# Designing a nanobody against a (2Fe-2S)-binding protein

The target is a (2Fe-2S)-binding protein from Bacillales.

Target sequence: MPTITYLTSGKSIEVGTEANLLRTSIRHGGEVPFKCGGGLCGTCRVKVVEGRENLSKVMRKEVDRIGREQIEEGYRLACQTFVNGDVTLVWGTDAESLPQPASSTRLANGRESAQPLSR

Starting nanobody, numbered sequentially: QLQLVETGGGLVKPGGSLRLSCVVSGFSVYHYAMAWVRQAPGKELEWVSSIFSSVRLIYYEDSVKGRFTISTDNAKNTLYLQMSSLKPEDTAVYYCARWRPLRREPAYWGQGTQVTVSS

Predicted structure:
């Protein structure tokens, strides 16, 4: 099952394929900001920092609202986006301070590698 | 209604050990990033360790690496801090927190439990 990580709020959730990023956030406390939910206002803009290849195709509404440059930097509208695999999202000022996501493989708590949970 | 309740603090001699527990209600310690933070008298709040169980990430502040172990028991919805080789400079009130990993700050925290390391 895909895992959506709402990294800005520190929340993750396992979902079925084709789950909507914004609706999942609302249902499970991901804290992605929103107003309209229909792609018109741009408030649900998130940056995909891992798993960009696991998302549904970019919609014309997204390009119209946030522009091609932001799409190329990894931004999506959560209300228009569905998952088919693991994905990690940030938003707001946290998105402005992160590196380009095209080849990123990790982003939690600075520079340390993942460690086993047993001990 | 979110609740984080820390227990397990006390008075211990240098070199001793304690295990702190934090029973959480209202949200899942598996799906949220969690942390231990501490505050010594007259000092600022200091991050000690964090865990994001669902994505298998664990981090420690440099001065506690090798001495402290953070873990969760997801069935009991409980966060732990096993402390060993305690030093007088570990004396503080320890708080369990739901953690914002990118901002490195608590979103919610408990009442705290006092740890005193002294001869």
């Amino acid at each position: 099952m895909p895992t959506i990580t709402y990294l800005t709020s520190g929340k993750s959730i396992e979902v079925g394929t084709e789950a909507n990023l914004l609706r999942t956030s609302i249902r499970h406390g991901g804290e992605v900001p929103f107003k309209c939910g229909g792609g018109l206002c741009g408030t649900c803009r998130v940056k995909v920092v891992e798993g960009r290849e696991n998302l549904s195709k970019v919609m014309r509404k997204e390009v119209d609202r946030i522009g091609r440059e932001q799409i190329e930097e990894g931004y999506r509208l959560a209300c228009q986006t569905f998952v088919n695999g693991d994905v990690t999202l940030v938003w707001g000022t946290d998105a402005e301070s992160l590196p380009q996501p095209a080849s990123s493989t990790r982003l939690a708590n600075g520079r340390e590698s993942a460690q086993p949970l047993s001990r | 209604q979110l609740q984080l309740v820390e227990t397990g603090g006390g008075l211990v001699k240098p070199g001793g050990s304690l295990r702190l527990s934090c029973v959480v209600s209202g949200f899942s310690v598996y799906h949220y990033a969690m942390a231990w933070v501490r505050q010594a008298p007259g000092k600022e709040l200091e991050w000690v360790s964090s865990i994001f169980s669902s994505v298998r990430l664990i981090y420690y502040e440099d001065s506690v690496k090798g001495r402290f172990t953070i873990s969760t028991d997801n069935a009991k919805n409980t966060l732990y801090l096993q402390m060993s080789s305690l030093k007088p400079e570990d004396t503080a009130v320890y708080y369990c927190a739901r953690w914002r990993p990118l901002r490195r700050e608590p979103a919610y925290w408990g009442q705290g439990t006092q740890v005193t390391v002294s001869s």

All structures and binding outcomes here are computed predictions, with no measurements behind them.

## The three binding loops

What does Y32P/S50F/Y59F do, when binder Tyr32 touches target Lys11 and Gly29, binder Tyr59 rests on target Glu112, and binder Ser50 has no regular partner? It is predicted to weaken binding greatly. No reliable pose emerges, perhaps because proline distorts CDR1 and removes the hydrogen bond to Gly29.

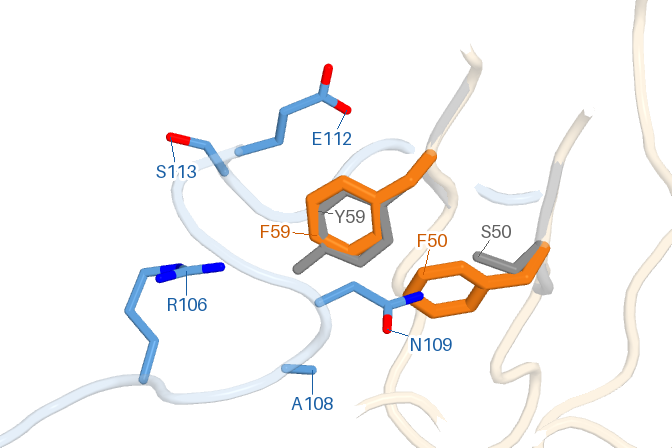
Y59F and S50F are overlaid on the earlier pose near target Ala108 and Glu112, with old side chains gray, new ones orange and the target blue. Each close-up shows one of several predicted models, with close polar atoms joined by dashes; the text goes by what most predictions agree on, which may be fewer bonds.

Binder His31 lies along target Lys11, Ser12 and Ile13, and binder Trp99 grazes target Ser9 and Gly10. How does H31R/W99Y/R104K fare, which also replaces the unengaged binder Arg104? Predicted binding weakens sharply, leaving the pose uncertain. Arginine may fit poorly where the compact histidine ring lay.

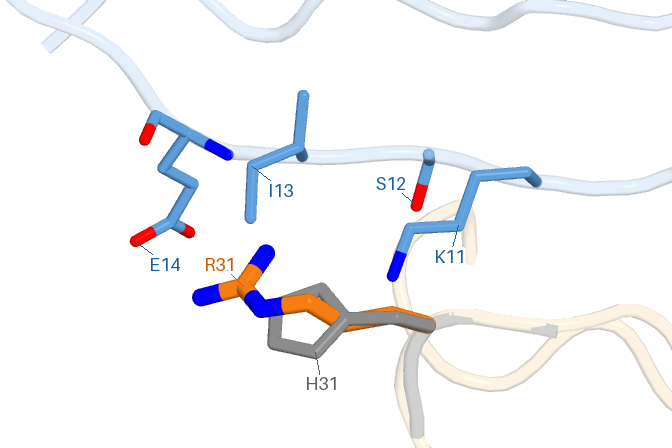
H31R is overlaid on the earlier pose beside target Lys11 through Glu14.

What about S54G/R100K, where binder Ser54 hydrogen-bonds to target Ser12 and binder Arg100 brushes target Thr8? This mutant is predicted to strengthen binding and becomes the best design so far. Neither new residue makes much contact, but the pose shifts and binder Tyr30 gains a hydrogen bond to target Glu14. Glycine may let CDR2 settle differently, though either substitution could be responsible.

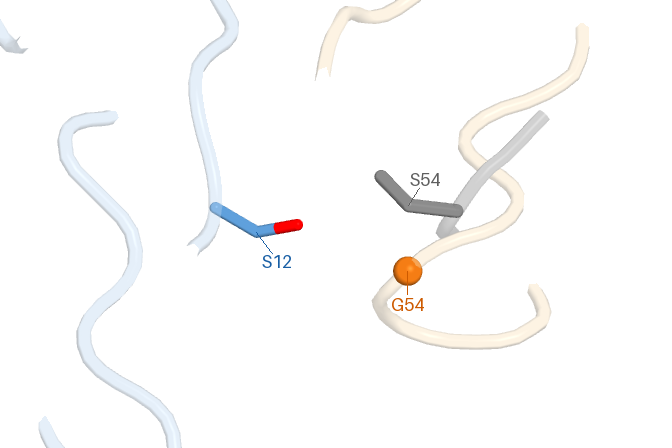
S54G is shown beside target Ser12.

Binder His31 pairs its backbone with target Ser12, while binder Leu102 nestles among target Leu7, Val90, Asp94, Leu98 and Leu107. What follows from H31D/L102Y? Modelled binding weakens greatly, with no dependable pose. Aspartate may be repelled by target Glu14, or tyrosine may overfill the largely hydrophobic patch.

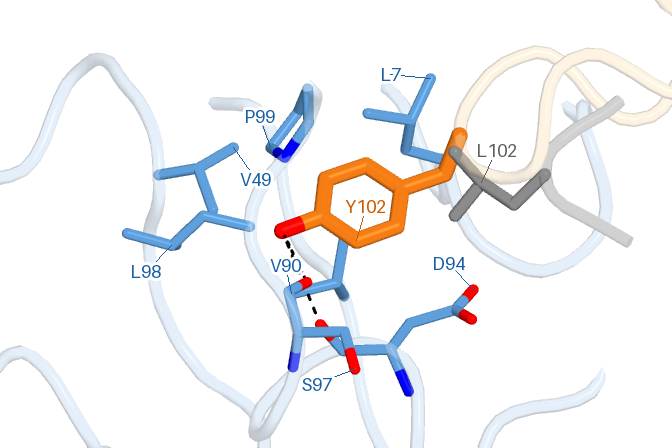
L102Y appears among target Leu7, Val90, Asp94 and Leu98.

How does P101Y/P106Q fare, given that binder Pro101 sits against target Leu7 and Gly10 and binder Pro106 skims target Leu117? It is predicted to weaken binding severely. The placement is uncertain, and losing two rigid prolines may loosen CDR3.

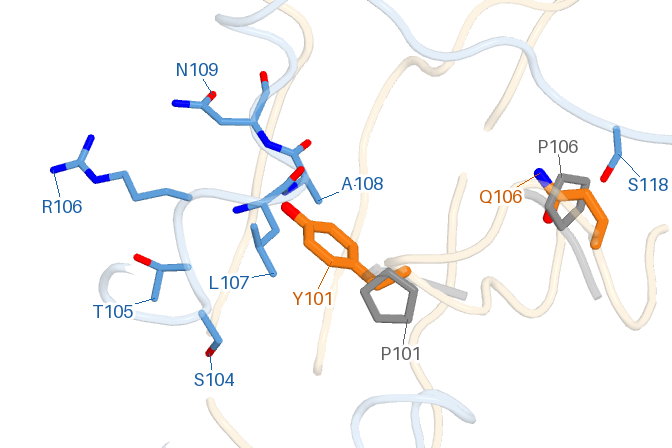
P101Y/P106Q is overlaid on the earlier pose near target Ser104 through Asn109.

Binder Ala33 shares a backbone hydrogen bond with target Gly10, and binder Tyr59 now bonds to the backbone of target Ser104 and Thr105. What does A33H/Y59L bring? Predicted binding is far weaker, and no clear pose forms. Histidine may be too bulky where the backbones meet.

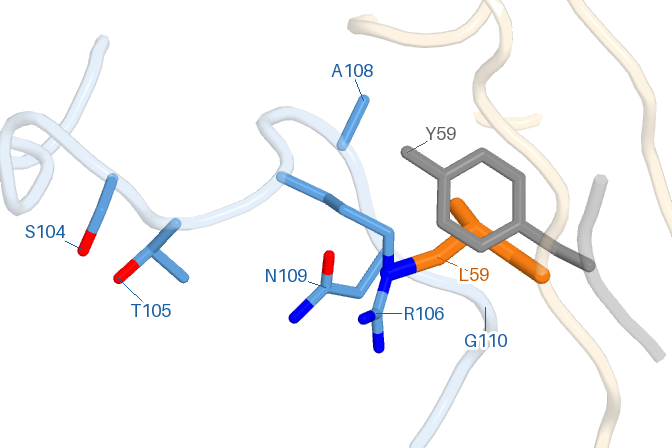
Y59L is shown near target Ser104, Thr105 and Ala108.

## CDR2 and CDR3

What happens with V55G/E105S, when binder Val55 lightly touches target Thr3, Thr5 and Ser12 and binder Glu105 has no lasting contact? The pair is predicted to weaken binding greatly. The pose is unresolved, and such sparse contacts explain little, although consecutive glycines might make CDR2 too flexible.

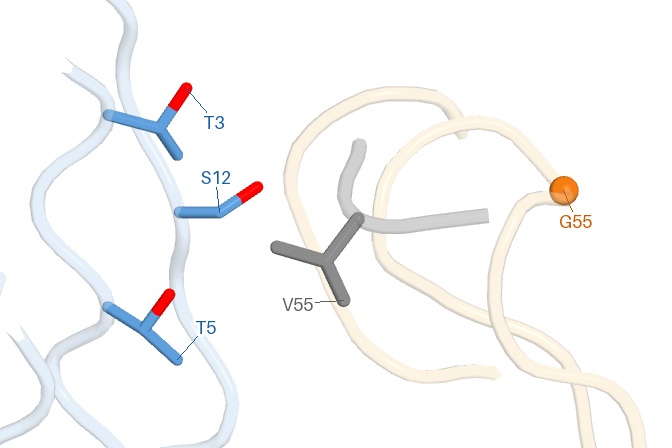
V55G is overlaid on the earlier pose near target Thr3, Thr5 and Ser12.

Binder Arg103 forms a salt bridge with target Asp94, while binder Tyr59 and Arg104 hydrogen-bond to the target backbone between Ser104 and Ala108. Where does Y59F/R103I/R104S lead? Computed binding weakens steeply, without a trustworthy pose. Removing the hydroxyl and both positive charges probably sacrifices these polar links.

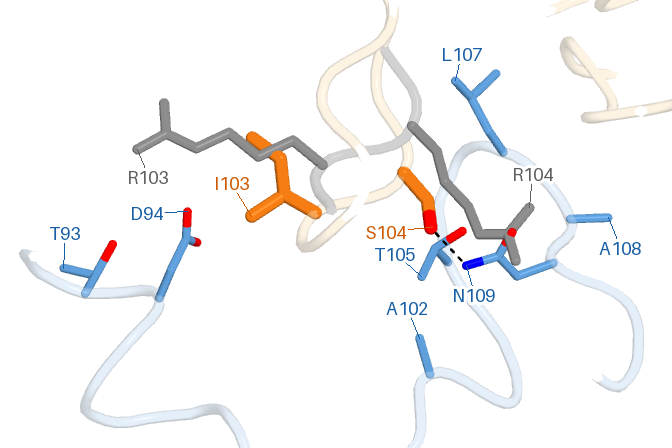
R103I and R104S appear near target Asp94, Leu107 and Ala108.

What does G54Y/E105S do, with binder Gly54 just reaching target Thr3 and Ser12 and binder Glu105 still unpartnered? It is expected to weaken binding substantially, and its placement is unclear. Tyrosine may crowd the turn, though E105S, common to both this mutant and V55G/E105S, could also be responsible.

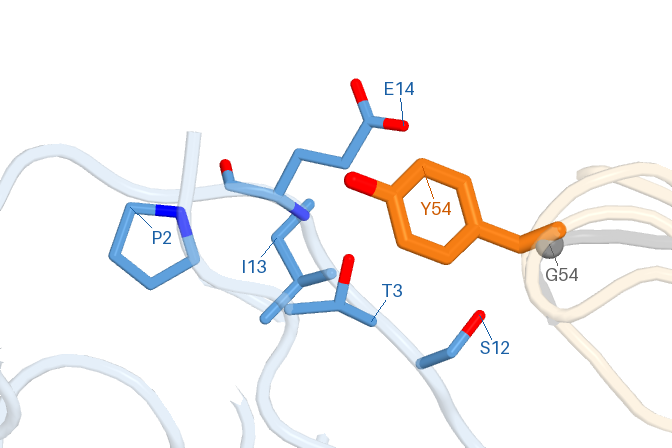
G54Y is overlaid on the earlier pose beside target Thr3, Ser12 and Glu14.

And G54N/P101M, replacing that same glycine and the binder proline against target Leu7 and Gly10? Predicted binding weakens greatly. No pose is convincing, perhaps because glycine and proline each support a loop shape that other residues adopt less readily.

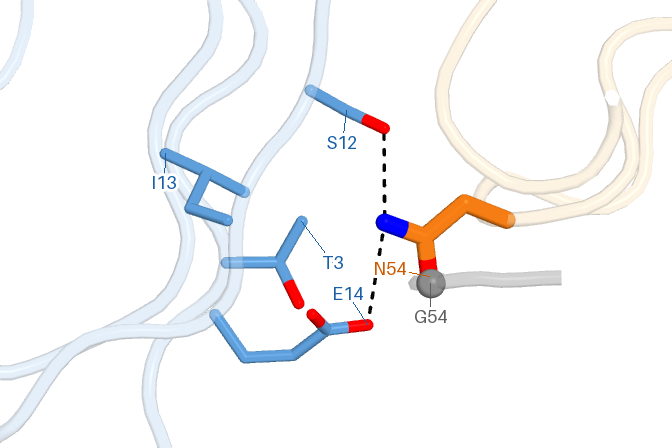
G54N is shown near target Thr3, Ser12 and Glu14.

Binder Ser53 has no stable partner, binder Val55 grazes target Thr3, Thr5 and Ser12, and binder Pro106 brushes target Leu117. What comes of S53A/V55I/P106A? It is predicted to strengthen binding and is carried forward. Isoleucine keeps the same light contacts and neither alanine engages the target, so the contacts do not explain the gain.

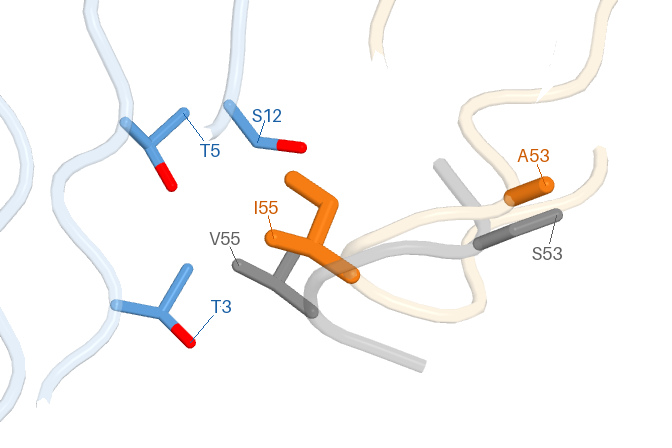
V55I and S53A appear beside target Thr3, Thr5 and Ser12.

What if A53R/I55P then replaces the unengaged binder Ala53 and that lightly touching isoleucine? Modelled binding weakens. Arginine only skims target Thr5 and Ser12, proline loses contact, and the shifted pose separates binder Tyr59 from target Ala108. Proline may bend CDR2 unfavorably.

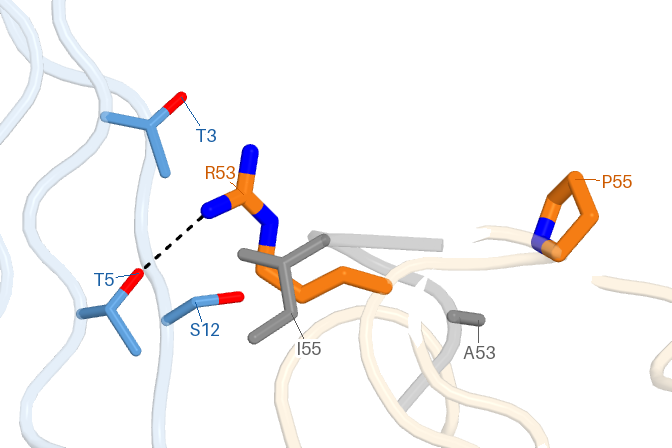
A53R/I55P is shown near target Thr3, Thr5 and Ser12, with the old binder overlaid on the new pose.

Binder Phe52 covers target Thr5, Gly10, Lys11 and Ser12, while binder Lys100 now just reaches target Thr8. How does F52L/K100T compare? It is predicted to weaken binding sharply, with no reliable pose. Leucine probably cannot match a flat ring laid across this strand.

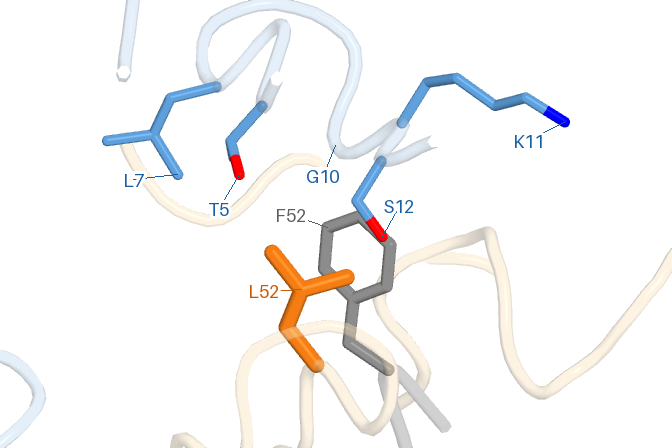
F52L appears against target Thr5, Gly10, Lys11 and Ser12.

What of I55V/L102V, which trims binder Ile55 beside target Thr5 and binder Leu102 against target Leu7, Val90 and Asp94? Predicted binding is essentially unchanged, and the mutant is not kept. Binder Val102 retains target Leu7 and Asp94 but loses Val90, and the pose shifts, parting binder Tyr59 from target Ala108. A smaller aliphatic residue seems tolerable at both positions.

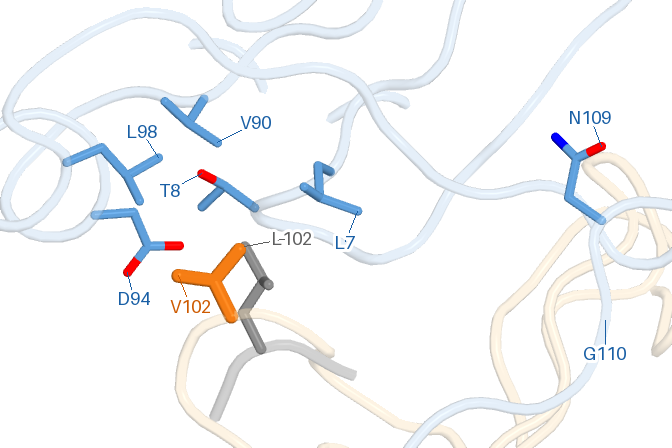
L102V is shown among target Leu7, Val90 and Asp94.

## The target's strand and tail

Binder Ala33 bonds to the backbone of target Gly10, and binder Tyr59 leans on target Ala108. What does A33V/Y59R change? It is predicted to weaken binding greatly. Valine preserves the backbone bond and arginine meets target Asn109, but binder Pro101 loses target Gly10, suggesting that valine crowds it out.

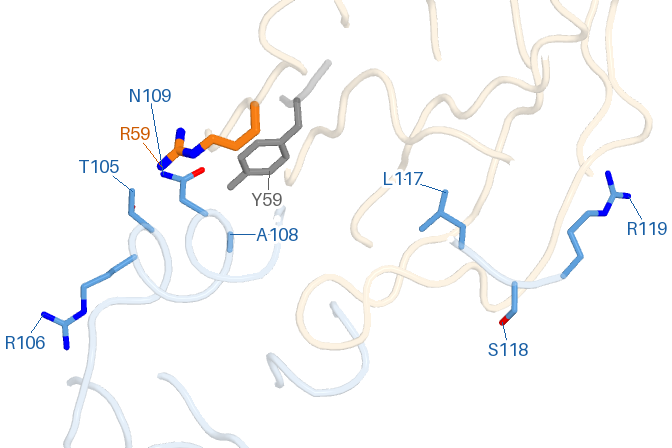
Y59R appears near target Ala108, Asn109 and Leu117.

How does Y59L/A107D fare, replacing the same tyrosine on target Ala108 and the unpartnered binder Ala107? It is predicted to strengthen binding, giving a new best design so far. Leucine contacts target Ala108 and Asn109, while binder Leu45, Ile55 and Leu57 gain packing against target Ser118, Thr5 and Thr105, respectively. This broader fit may outweigh placing aspartate near the like-charged target Glu31. The result also points to A33H as the likelier problem in A33H/Y59L.

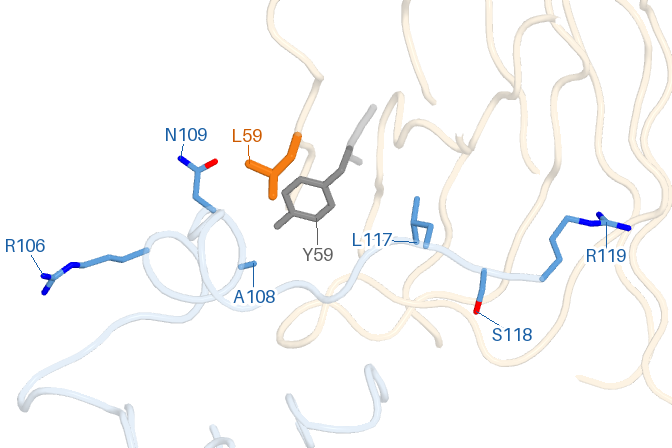
Y59L is shown beside target Ala108, Asn109 and Ser118.

Binder His31 now adds a hydrogen bond with target Glu14 to its strand contacts, and binder Trp99 rests on target Leu117. What results from H31W/W99L? Computed binding weakens severely, leaving no clear pose. Tryptophan may be too large for histidine's site, and leucine may cover the target's tail less well.

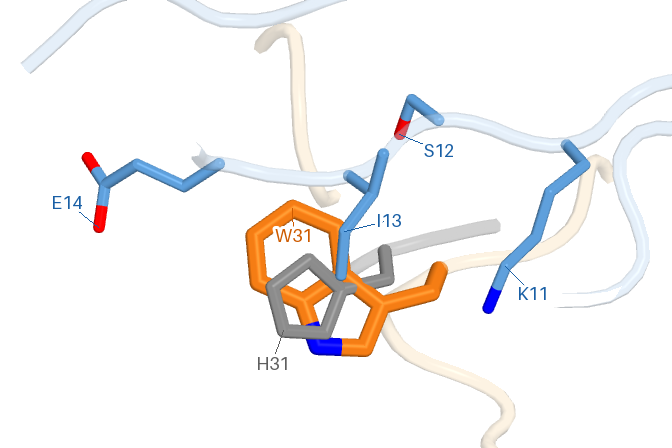
H31W appears alongside target Lys11 through Glu14.

What does H31Y/F52E do, changing two binder rings that both lie against target Lys11 and Ser12? It is predicted to weaken binding greatly, and the placement is uncertain. Burying glutamate is probably costly, and tyrosine may not reproduce histidine's hydrogen bond.

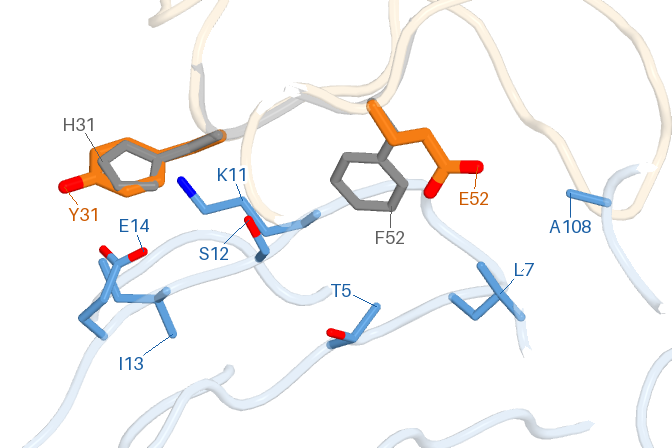
H31Y/F52E is overlaid on the earlier pose near target Thr5, Lys11, Ser12 and Glu14.

## The whole interface

The best design overall carries S53A/S54G/V55I/Y59L/R100K/P106A/A107D, a combination predicted to strengthen binding greatly over the start.

Final sequence: QLQLVETGGGLVKPGGSLRLSCVVSGFSVYHYAMAWVRQAPGKELEWVSSIFAGIRLILYEDSVKGRFTISTDNAKNTLYLQMSSLKPEDTAVYYCARWKPLRREADYWGQGTQVTVSS

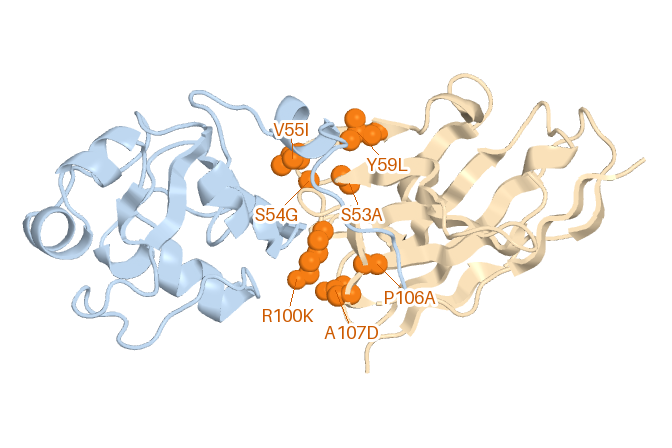
The final complex shows the target in pale blue, the binder in pale orange and the changed side chains as orange spheres.

The predictions favor a binder that pairs its backbone with target Gly10 and Ser12, using histidine at 31 and a small alanine at 33, with the aromatic binder Phe52 covering the same strand. In CDR3, they favor Pro101, an aliphatic residue at 102 against target Leu7, and positive charges at 100 and 103 facing target Glu31 and Asp94. Binder Leu59 suits target Ala108 and Asn109, while binder Val37, Leu45 and Trp99 offer hydrophobic surfaces to target Leu117.

In the CDR2 turn, the models prefer glycine at 54 and valine or isoleucine at 55. They disfavor replacing binder His31, Phe52 or Pro101, enlarging positions 33 or 54, and putting tyrosine at 102. Because every mutant combines substitutions, these preferences for individual positions remain inferences.